Side chains at the interface of a minibinder and an NTF2 family protein

A leucine sits on a surface helix of our target, a nuclear transport factor 2 family protein from Pseudomonadota, with a lysine one turn before it and a glutamine one turn after. A 66-residue minibinder is modelled against this patch. All structures here are computed, and the effects on binding are judged by a model rather than measured.

Target sequence: MSDSEAQQRLIALTKQYFVKGDAGDPSVLEMFSDQVQVYFPKFGTRTGKAAVLNFVQGLLGNLQSLTHAVESYNYLVVGNTVVVEGTESGVMRDGTSWPVEGRSEGRFCNVFEFDGDLITRVFIYVDPDFTGADEARRYWV

Starting binder: SGDSPEDMAKFIEILKRITRQNLPDKADADAVIKAIDENAGLSANDLAKLVFGLIKATQERNAARQ

Structure prediction before any mutation:
Amino acid sequence: MSDSEAQQRLIALTKQYFVKGDAGDPSVLEMFSDQVQVYFPKFGTRTGKAAVLNFVQGLLGNLQSLTHAVESYNYLVVGNTVVVEGTESGVMRDGTSWPVEGRSEGRFCNVFEFDGDLITRVFIYVDPDFTGADEARRYWV
Amino acid sequence: SGDSPEDMAKFIEILKRITRQNLPDKADADAVIKAIDENAGLSANDLAKLVFGLIKATQERNAARQ
Repeated sequence: MSDSEAQQRLIALTKQYFVKGDAGDPSVLEMFSDQVQVYFPKFGTRTGKAAVLNFVQGLLGNLQSLTHAVESYNYLVVGNTVVVEGTESGVMRDGTSWPVEGRSEGRFCNVFEFDGDLITRVFIYVDPDFTGADEARRYWV
Repeated sequence: SGDSPEDMAKFIEILKRITRQNLPDKADADAVIKAIDENAGLSANDLAKLVFGLIKATQERNAARQ
């Protein structure tokens, strides 16, 4: 497999991760190695598929929907690492939605590590304050 | 493996707690907790179906109450 084909495969697997997650498809868990590391703000860095399930339950259990426009993202691939940046959108359980300019713009960056086709690391960099609870502490207005 | 028996047990207890918090009907919560206990020895992959099912049921019940 050429390097270009290998990179395109990793991007395709990354897109599949988002598509399955957005759909609530439990087979997304099969995409991870048993030693996967997951990071999300406030959740921290944890290891194992049980940590992924805890993360998914905590995040998606508080959402009505989460949507990733996977074809619109910037994908950067080096070796077995995929960096993806873009904008996500969603609706909280209480009906509050994002992106909303000046409150939660939905910009994110995720860093994936792969071993073959399995995700061994997914670090998620996003402002988790979707409702703007931290408004009084903002430094820029 | 990355999922020790201790980590799985911790996750199972978290899942039961969330079930009780998010399904106010006691019979519904008890039925889900029974299913969790019956599947507690399964792998994380096998438990994923229960987790996503709980998420969906919780979202549907909360939406109906709004």

The leucine is target Leu53. At the start, the binder's first helix rests Phe11 against it and Ile18 against target Gln57, while the third helix brings Phe52 to target Pro26 and Asn45 to target Lys49. Each mutant is made from the running best, initially this design, and compared with it.

Problem: What happens with D7P and L15Y in the binder's first helix and Q66L at its tail?

Solution: Predicted affinity falls sharply. Binder Asp7 and Leu15 only graze the target, while Gln66 hydrogen-bonds to the backbone of target Arg93. A leucine side chain cannot make that bond, and proline may disturb the helix, but the mutant has no reliable pose in which to check either idea.

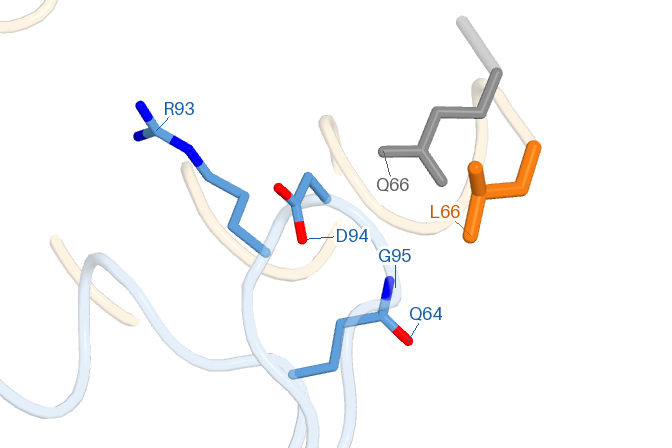
Q66L overlaid on the earlier pose near target Arg93, with the old side chain gray, the new one orange and target residues blue. Only one of the repeated predictions is pictured each time, with dashes for its possible hydrogen bonds; a bond that most other predictions lack is treated as absent in the text.

Problem: How does the binder respond to D3L in its opening loop and F11L in the first helix?

Solution: It is predicted to bind far more weakly, and cannot be placed with confidence. Binder Asp3 hydrogen-bonds to the backbone of target Lys49 and Ala50, and Phe11 lies against target Leu53 and Asn54. Either the lost polar group or the lost ring could be responsible.

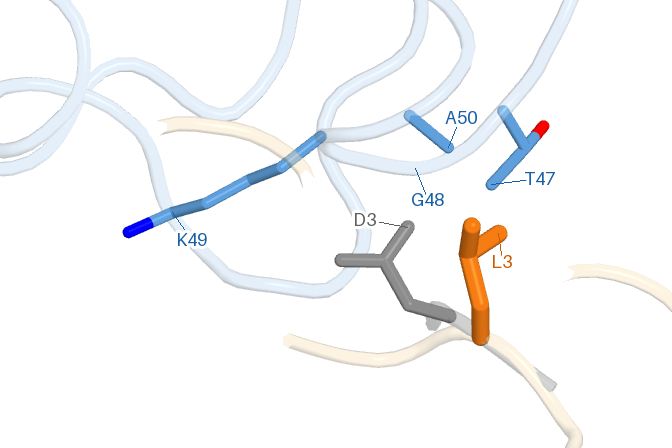
D3L superimposed on the earlier pose beside target Gly48, Lys49 and Ala50.

Problem: What about R17N and N22Q, further along the first helix?

Solution: The modelled interface improves greatly, and this mutant becomes the running best. Binder Arg17 has no stable partner, and Asn17 merely brushes target Gln57. Where Asn22 skims target Gln57 and Arg93, Gln22 hydrogen-bonds to the backbone of target Leu60, plausibly because it reaches one carbon further. The pose also shifts, bringing binder Ile14 onto target Ala50 and Leu53 while Asp3 loses its bonds to the target backbone. The credit belongs to the pair.

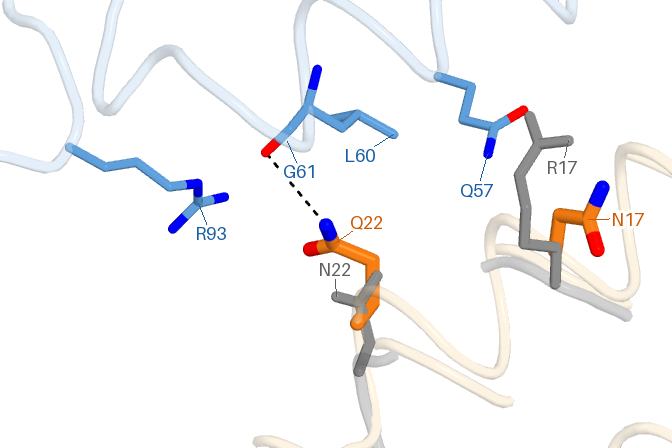
N22Q and R17N near target Gln57 and Leu60, with the old binder overlaid on the new pose.

Problem: What do two valines do, D3V in the loop and I14V in the first helix?

Solution: Predicted affinity rises, and both join the running best. Binder Asp3 sits near target Asp34, so removing its charge probably eases repulsion. Val3 rests against that aspartate and hydrogen-bonds to it through its own backbone. Val14 keeps isoleucine's contacts with target Leu53 and Asn54, exchanging Ala50 for Gln57. Elsewhere, binder Asp7 gains a hydrogen bond to the backbone of target Lys49.

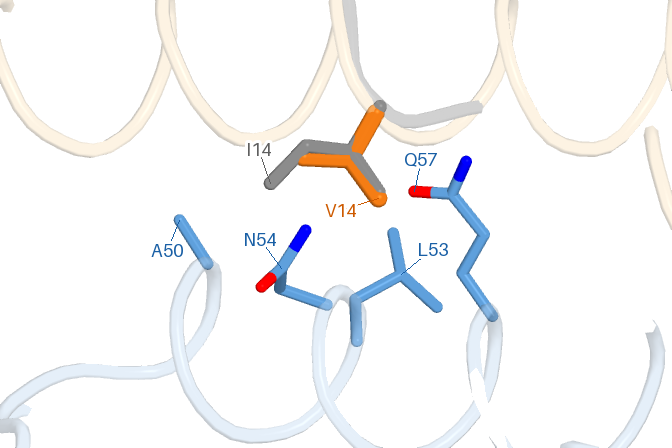
I14V among target Ala50, Leu53, Asn54 and Gln57.

Problem: Suppose V14I is paired with D37Y in the second helix. What follows?

Solution: The mutant is far inferior by the score. The pose shifts, Ile14 loses valine's hold on target Leu53, Asn54 and Gln57, and neither residue at binder position 37 steadily touches the target. Isoleucine fits at position 14 in the previous running best, so its size alone is a poor explanation.

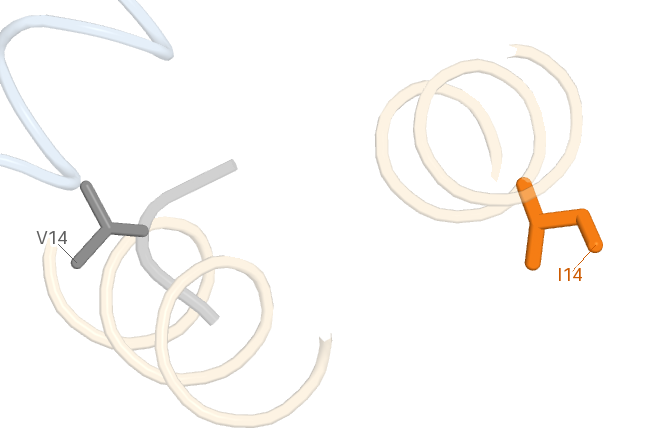
V14I, with the old binder superimposed on the new pose.

Problem: How do V14M and N17S, a helical turn apart, fare?

Solution: Binding becomes much less likely, by the model, and no dependable pose emerges. Binder Asn17 has only a glancing contact with target Gln57, so suspicion falls on replacing compact Val14 with a long, flexible chain beside target Leu53. The serine may also contribute.

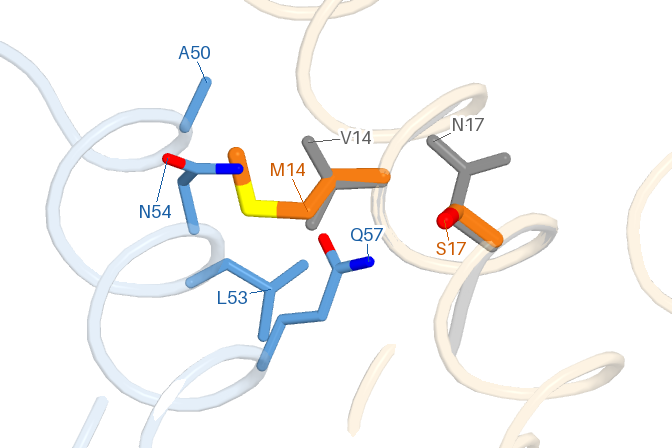
V14M and N17S on the earlier pose near target Leu53, Asn54 and Gln57.

Problem: What comes of V3I and D7Q, near the binder's amino terminus?

Solution: The mutant is predicted to bind more weakly. Ile3 still touches target Asp34 but lacks valine's backbone hydrogen bond, and Gln7 bonds to target Gln35 in place of the Lys49 backbone. Binder Gln21 and Phe52 also lose contact with target Gly61 and Leu60, respectively, so the cost may be spread across the interface.

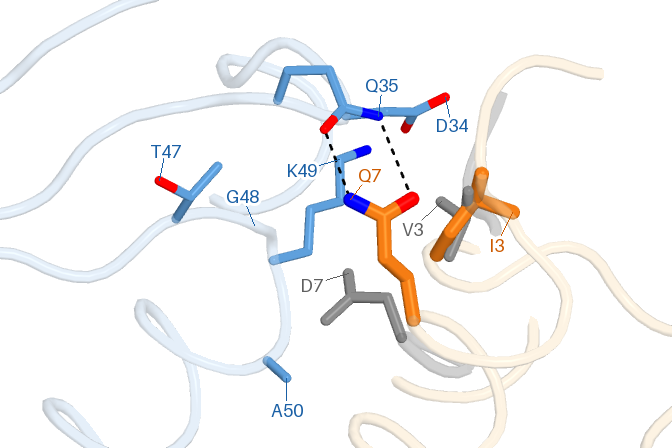
D7Q and V3I beside target Asp34, Gln35 and Lys49.

Problem: Take G2H in the loop, I18W in the first helix and N45M in the third. What should we expect?

Solution: The modelled interface deteriorates severely, leaving the pose uncertain. Binder Gly2 hardly meets the target, but Ile18 lies against target Leu53 and Gln57, where tryptophan may be too bulky. Methionine also cannot reproduce the hydrogen bond from binder Asn45 to target Lys49.

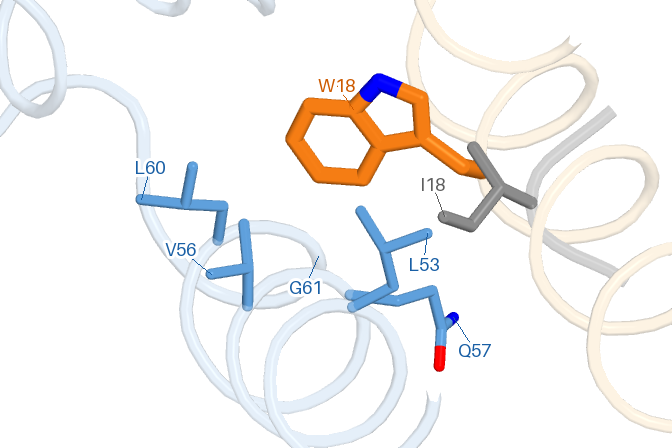
I18W near target Leu53, Gln57 and Leu60.

Problem: What is the effect of Q22L in the first helix with N45K in the third?

Solution: Predicted affinity drops steeply, with no trustworthy placement. Leucine removes the amide that binder Gln22 offers to the backbone of target Leu60. The new lysine could pair with target Glu30, but it also puts a positive charge where Asn45 bonds to target Lys49, which may repel it.

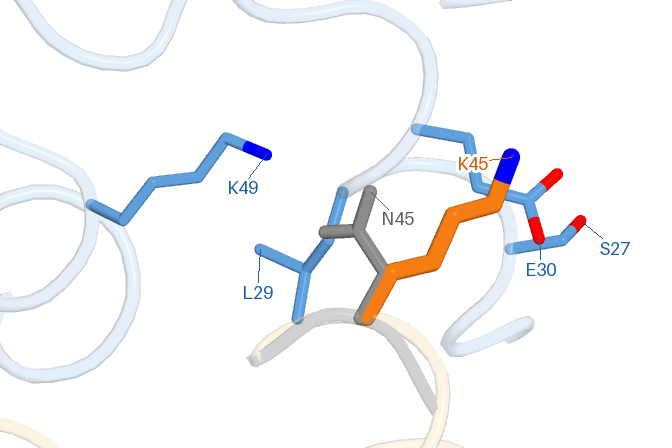
N45K overlaid on the earlier pose beside target Glu30 and Lys49.

Problem: And N45Q, accompanied by K10F in the first helix?

Solution: This mutant is predicted to bind much more weakly, and its pose is unresolved. Glutamine keeps asparagine's amide, but its extra length may spoil the bond to target Lys49. Meanwhile, binder Lys10, which just reaches target Ala50, becomes a large ring that may find nowhere to bury itself.

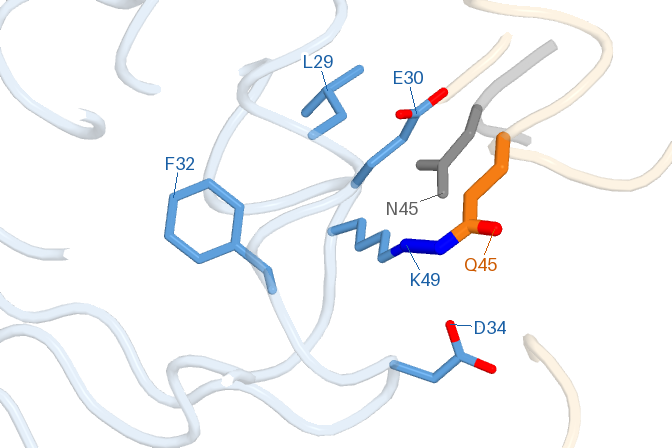
N45Q near target Glu30, Asp34 and Lys49.

Problem: What happens with V14Q and, in the binder's third helix, K49F?

Solution: The result is far inferior by the score, with no credible pose. The binder's own Lys49 leans on target Pro26 and forms a salt bridge with target Glu30, a pairing phenylalanine cannot make. Gln14 brings a longer, polar chain to valine's place against target Leu53. Both changes are plausible costs.

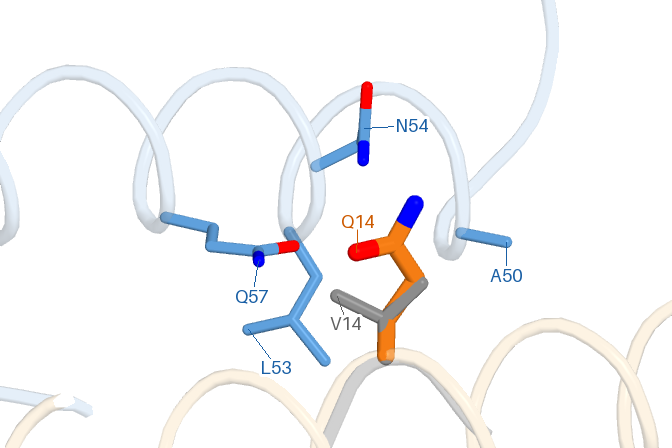
V14Q on the earlier pose beside target Leu53, Asn54 and Gln57.

Problem: How do two hydrophobic substitutions fare, L15I in the first helix and F52W in the third?

Solution: Predicted affinity falls a long way. Binder Leu15 touches target Leu53, whereas Ile15 meets target Pro26. Binder Phe52 spans target Pro26, Leu53 and Leu60, whereas Trp52 lies along target Ala23 to Pro26 and hydrogen-bonds to Asp25. Both positions leave Leu53, and the new bond apparently does not compensate.

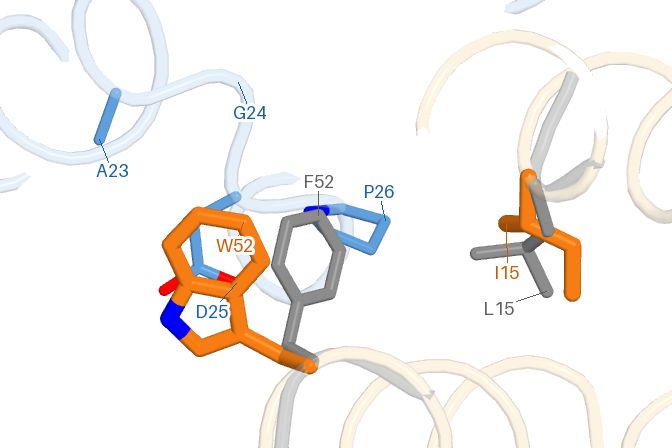
F52W and L15I near target Ala23 to Pro26, with the old binder overlaid on the new pose.

Problem: What if D7G comes with F52E?

Solution: The model finds binding far less likely and settles on no pose. Glycine removes the side chain that bonds to the backbone of target Lys49 and may loosen the helix. Glutamate would bring a charge to the nonpolar patch under binder Phe52, where shedding its water is probably costly.

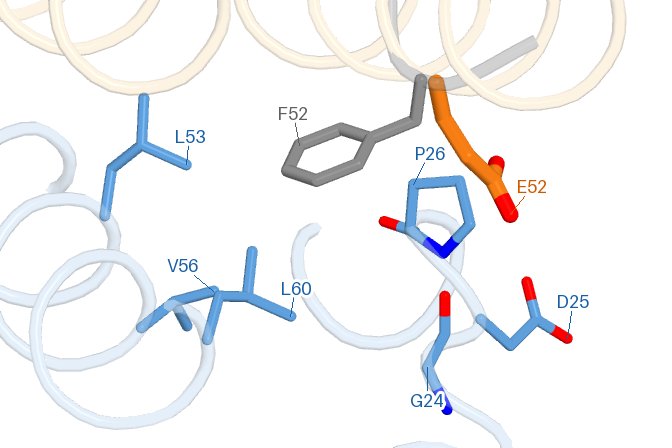
F52E superimposed on the earlier pose among target Pro26, Leu53 and Leu60.

Problem: Where do D7H, L15M and F52D together lead?

Solution: The modelled interface deteriorates badly, and the new contacts cannot be trusted. Aspartate, like glutamate, seems ill suited to the phenylalanine's hydrophobic surroundings. However, this mutant also replaces Asp7, which bonds to the target backbone, and Leu15, which touches target Leu53, so position 52 is not isolated.

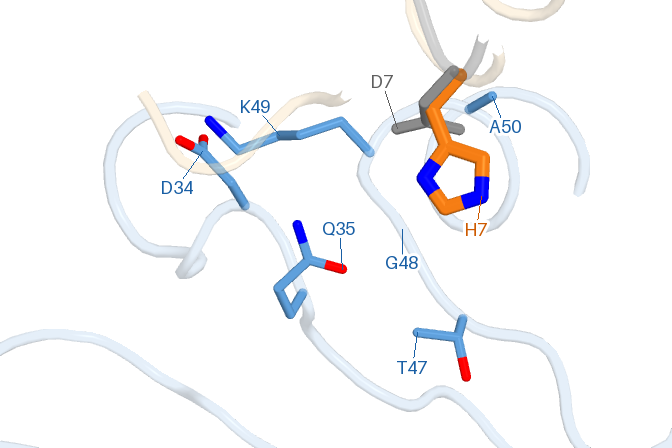
D7H on the earlier pose near target Gln35, Gly48 and Lys49.

Problem: What do L15W and K49V do to the binder?

Solution: It is predicted to bind far more weakly, in a different pose. Position 15 moves from target Leu53 to Pro26 and Leu29, and binder Val49 meets target Leu60 instead of Pro26 and Glu30. Added bulk and a missing salt bridge may together unseat the earlier arrangement.

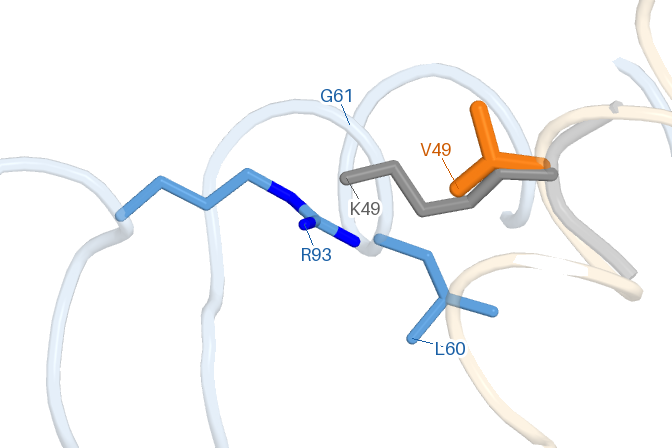
K49V near target Leu60, Gly61 and Arg93, with the old binder overlaid on the new pose.

Problem: Consider V3N, K10S and V14Y. Which way does the prediction move?

Solution: Predicted affinity falls heavily, and the binder's position becomes uncertain. Asparagine changes the residue resting on target Asp34, and serine shortens one that grazes target Ala50. Tyrosine may well crowd the spot that valine fills against target Leu53, Asn54 and Gln57.

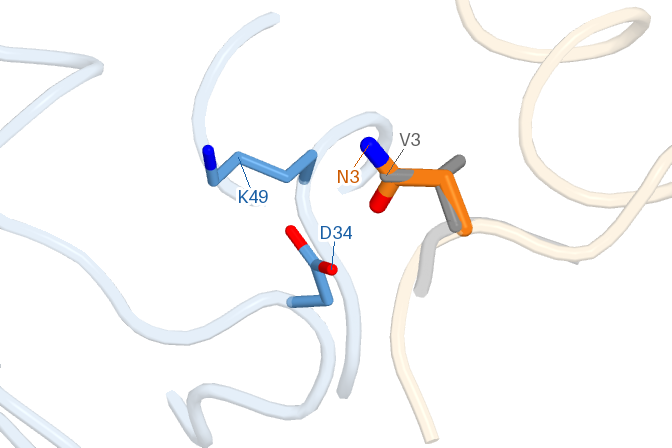
V3N overlaid on the earlier pose beside target Asp34 and Lys49.

Problem: What if V14Y comes instead with K10M and F11L, all in the first helix?

Solution: The mutant is again far inferior by the score and lacks a reliable pose. Binder Lys10 has little contact to lose, but Phe11 covers target Leu29, Lys49, Ala50 and Leu53. Tyr14 and Leu11 have each now appeared in two poor mutants, which casts suspicion on both without separating them.

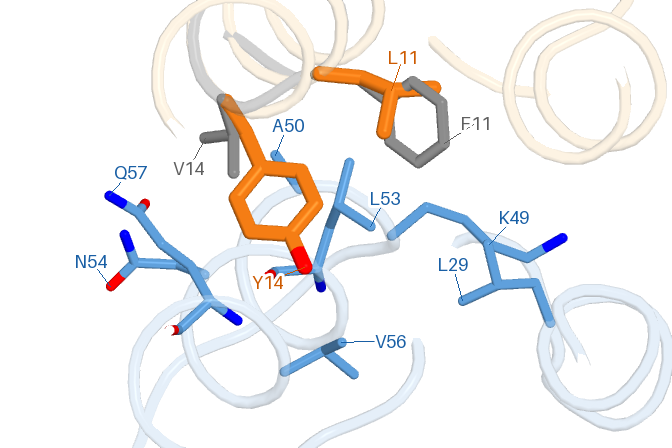
V14Y and F11L on the earlier pose near target Leu29, Lys49 and Leu53.

Problem: How do K10E and F11I in the first helix combine with N45D in the third?

Solution: The mutant is predicted to bind more tightly and becomes the running best. Asp45 turns asparagine's hydrogen bond with target Lys49 into a salt bridge, adding charge without adding length. Glu10 rests on target Ala50, which lysine only brushes, and Ile11 keeps target Lys49 and Ala50 while giving up Leu29 and Leu53. There are possible costs: binder Asp7 loses its bond to the target backbone, and binder Asp46 approaches the like-charged target Glu30. The salt bridge is an appealing explanation for the net gain, but all three substitutions arrive together.

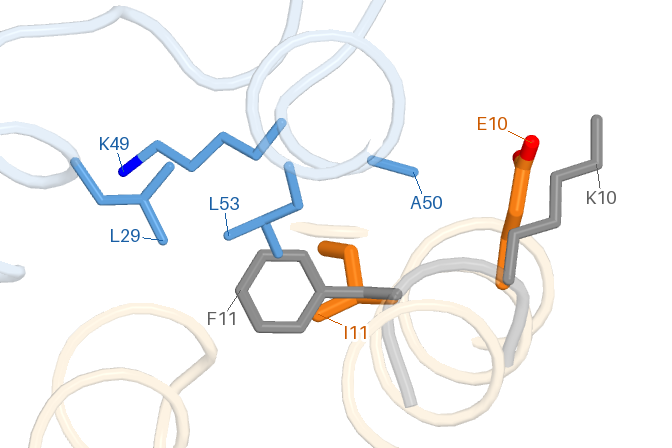
F11I and K10E beside target Leu29, Lys49, Ala50 and Leu53.

Problem: What follows from Q21V in the first helix with D45T and A48Q in the third?

Solution: Binding is much less likely, by the model, which yields no convincing pose. Valine cannot make glutamine's hydrogen bond to the backbone of target Gln57, and threonine cannot form the salt bridge with target Lys49. Binder Ala48 lightly touches target Pro26 and Leu29, where glutamine may lack room.

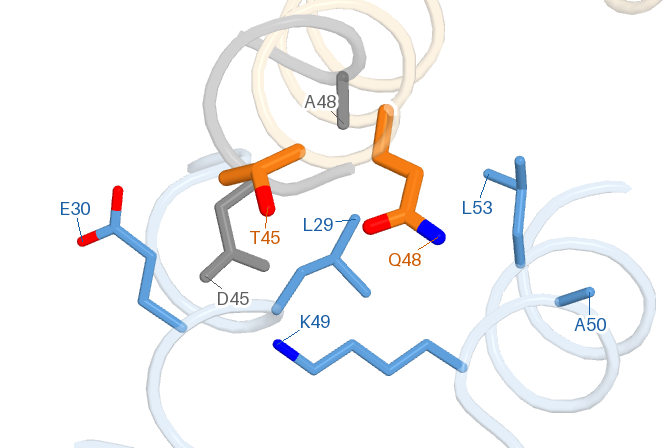
A48Q and D45T near target Leu29, Glu30 and Lys49.

The best design overall therefore carries D3V, K10E, F11I, I14V, R17N, N22Q and N45D. It is predicted to bind far more tightly than the start, with a confidently modelled interface.

Final binder: SGVSPEDMAEIIEVLKNITRQQLPDKADADAVIKAIDENAGLSADDLAKLVFGLIKATQERNAARQ

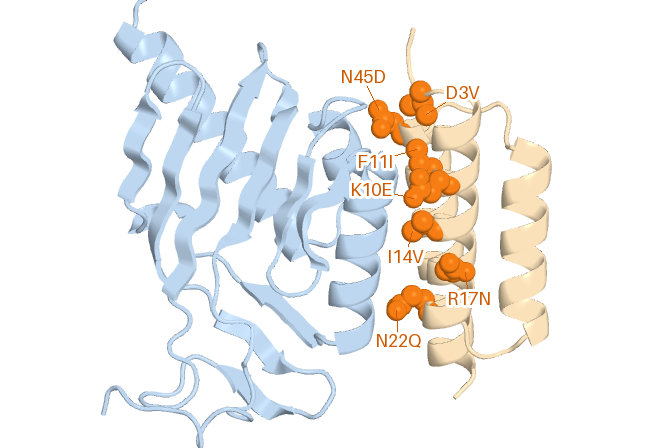
The whole final complex, with the target pale blue, the binder pale orange and side chains that differ from the start as orange spheres.

What, then, does this target want? The predictions favor hydrophobic cover of moderate size over target Leu53, supplied by binder Val14, Leu15 and Ile18, with Ile11 alongside and Phe52 reaching across to target Pro26, Val56 and Leu60. Beside that core they favor complementary charges: binder Asp45 for target Lys49, and binder Lys49 for target Glu30. At the edges they favor glutamines at binder positions 21 and 22, near target Gln57 and Leu60, and an uncharged valine at position 3, next to target Asp34.

The predictions disfavor mutants with large aromatics at binder positions 14, 15 or 18, an acid or tryptophan at 52, longer side chains at 45, or hydrophobic replacements at 49. Because every mutant combines substitutions, these preferences remain inferences about the individual positions.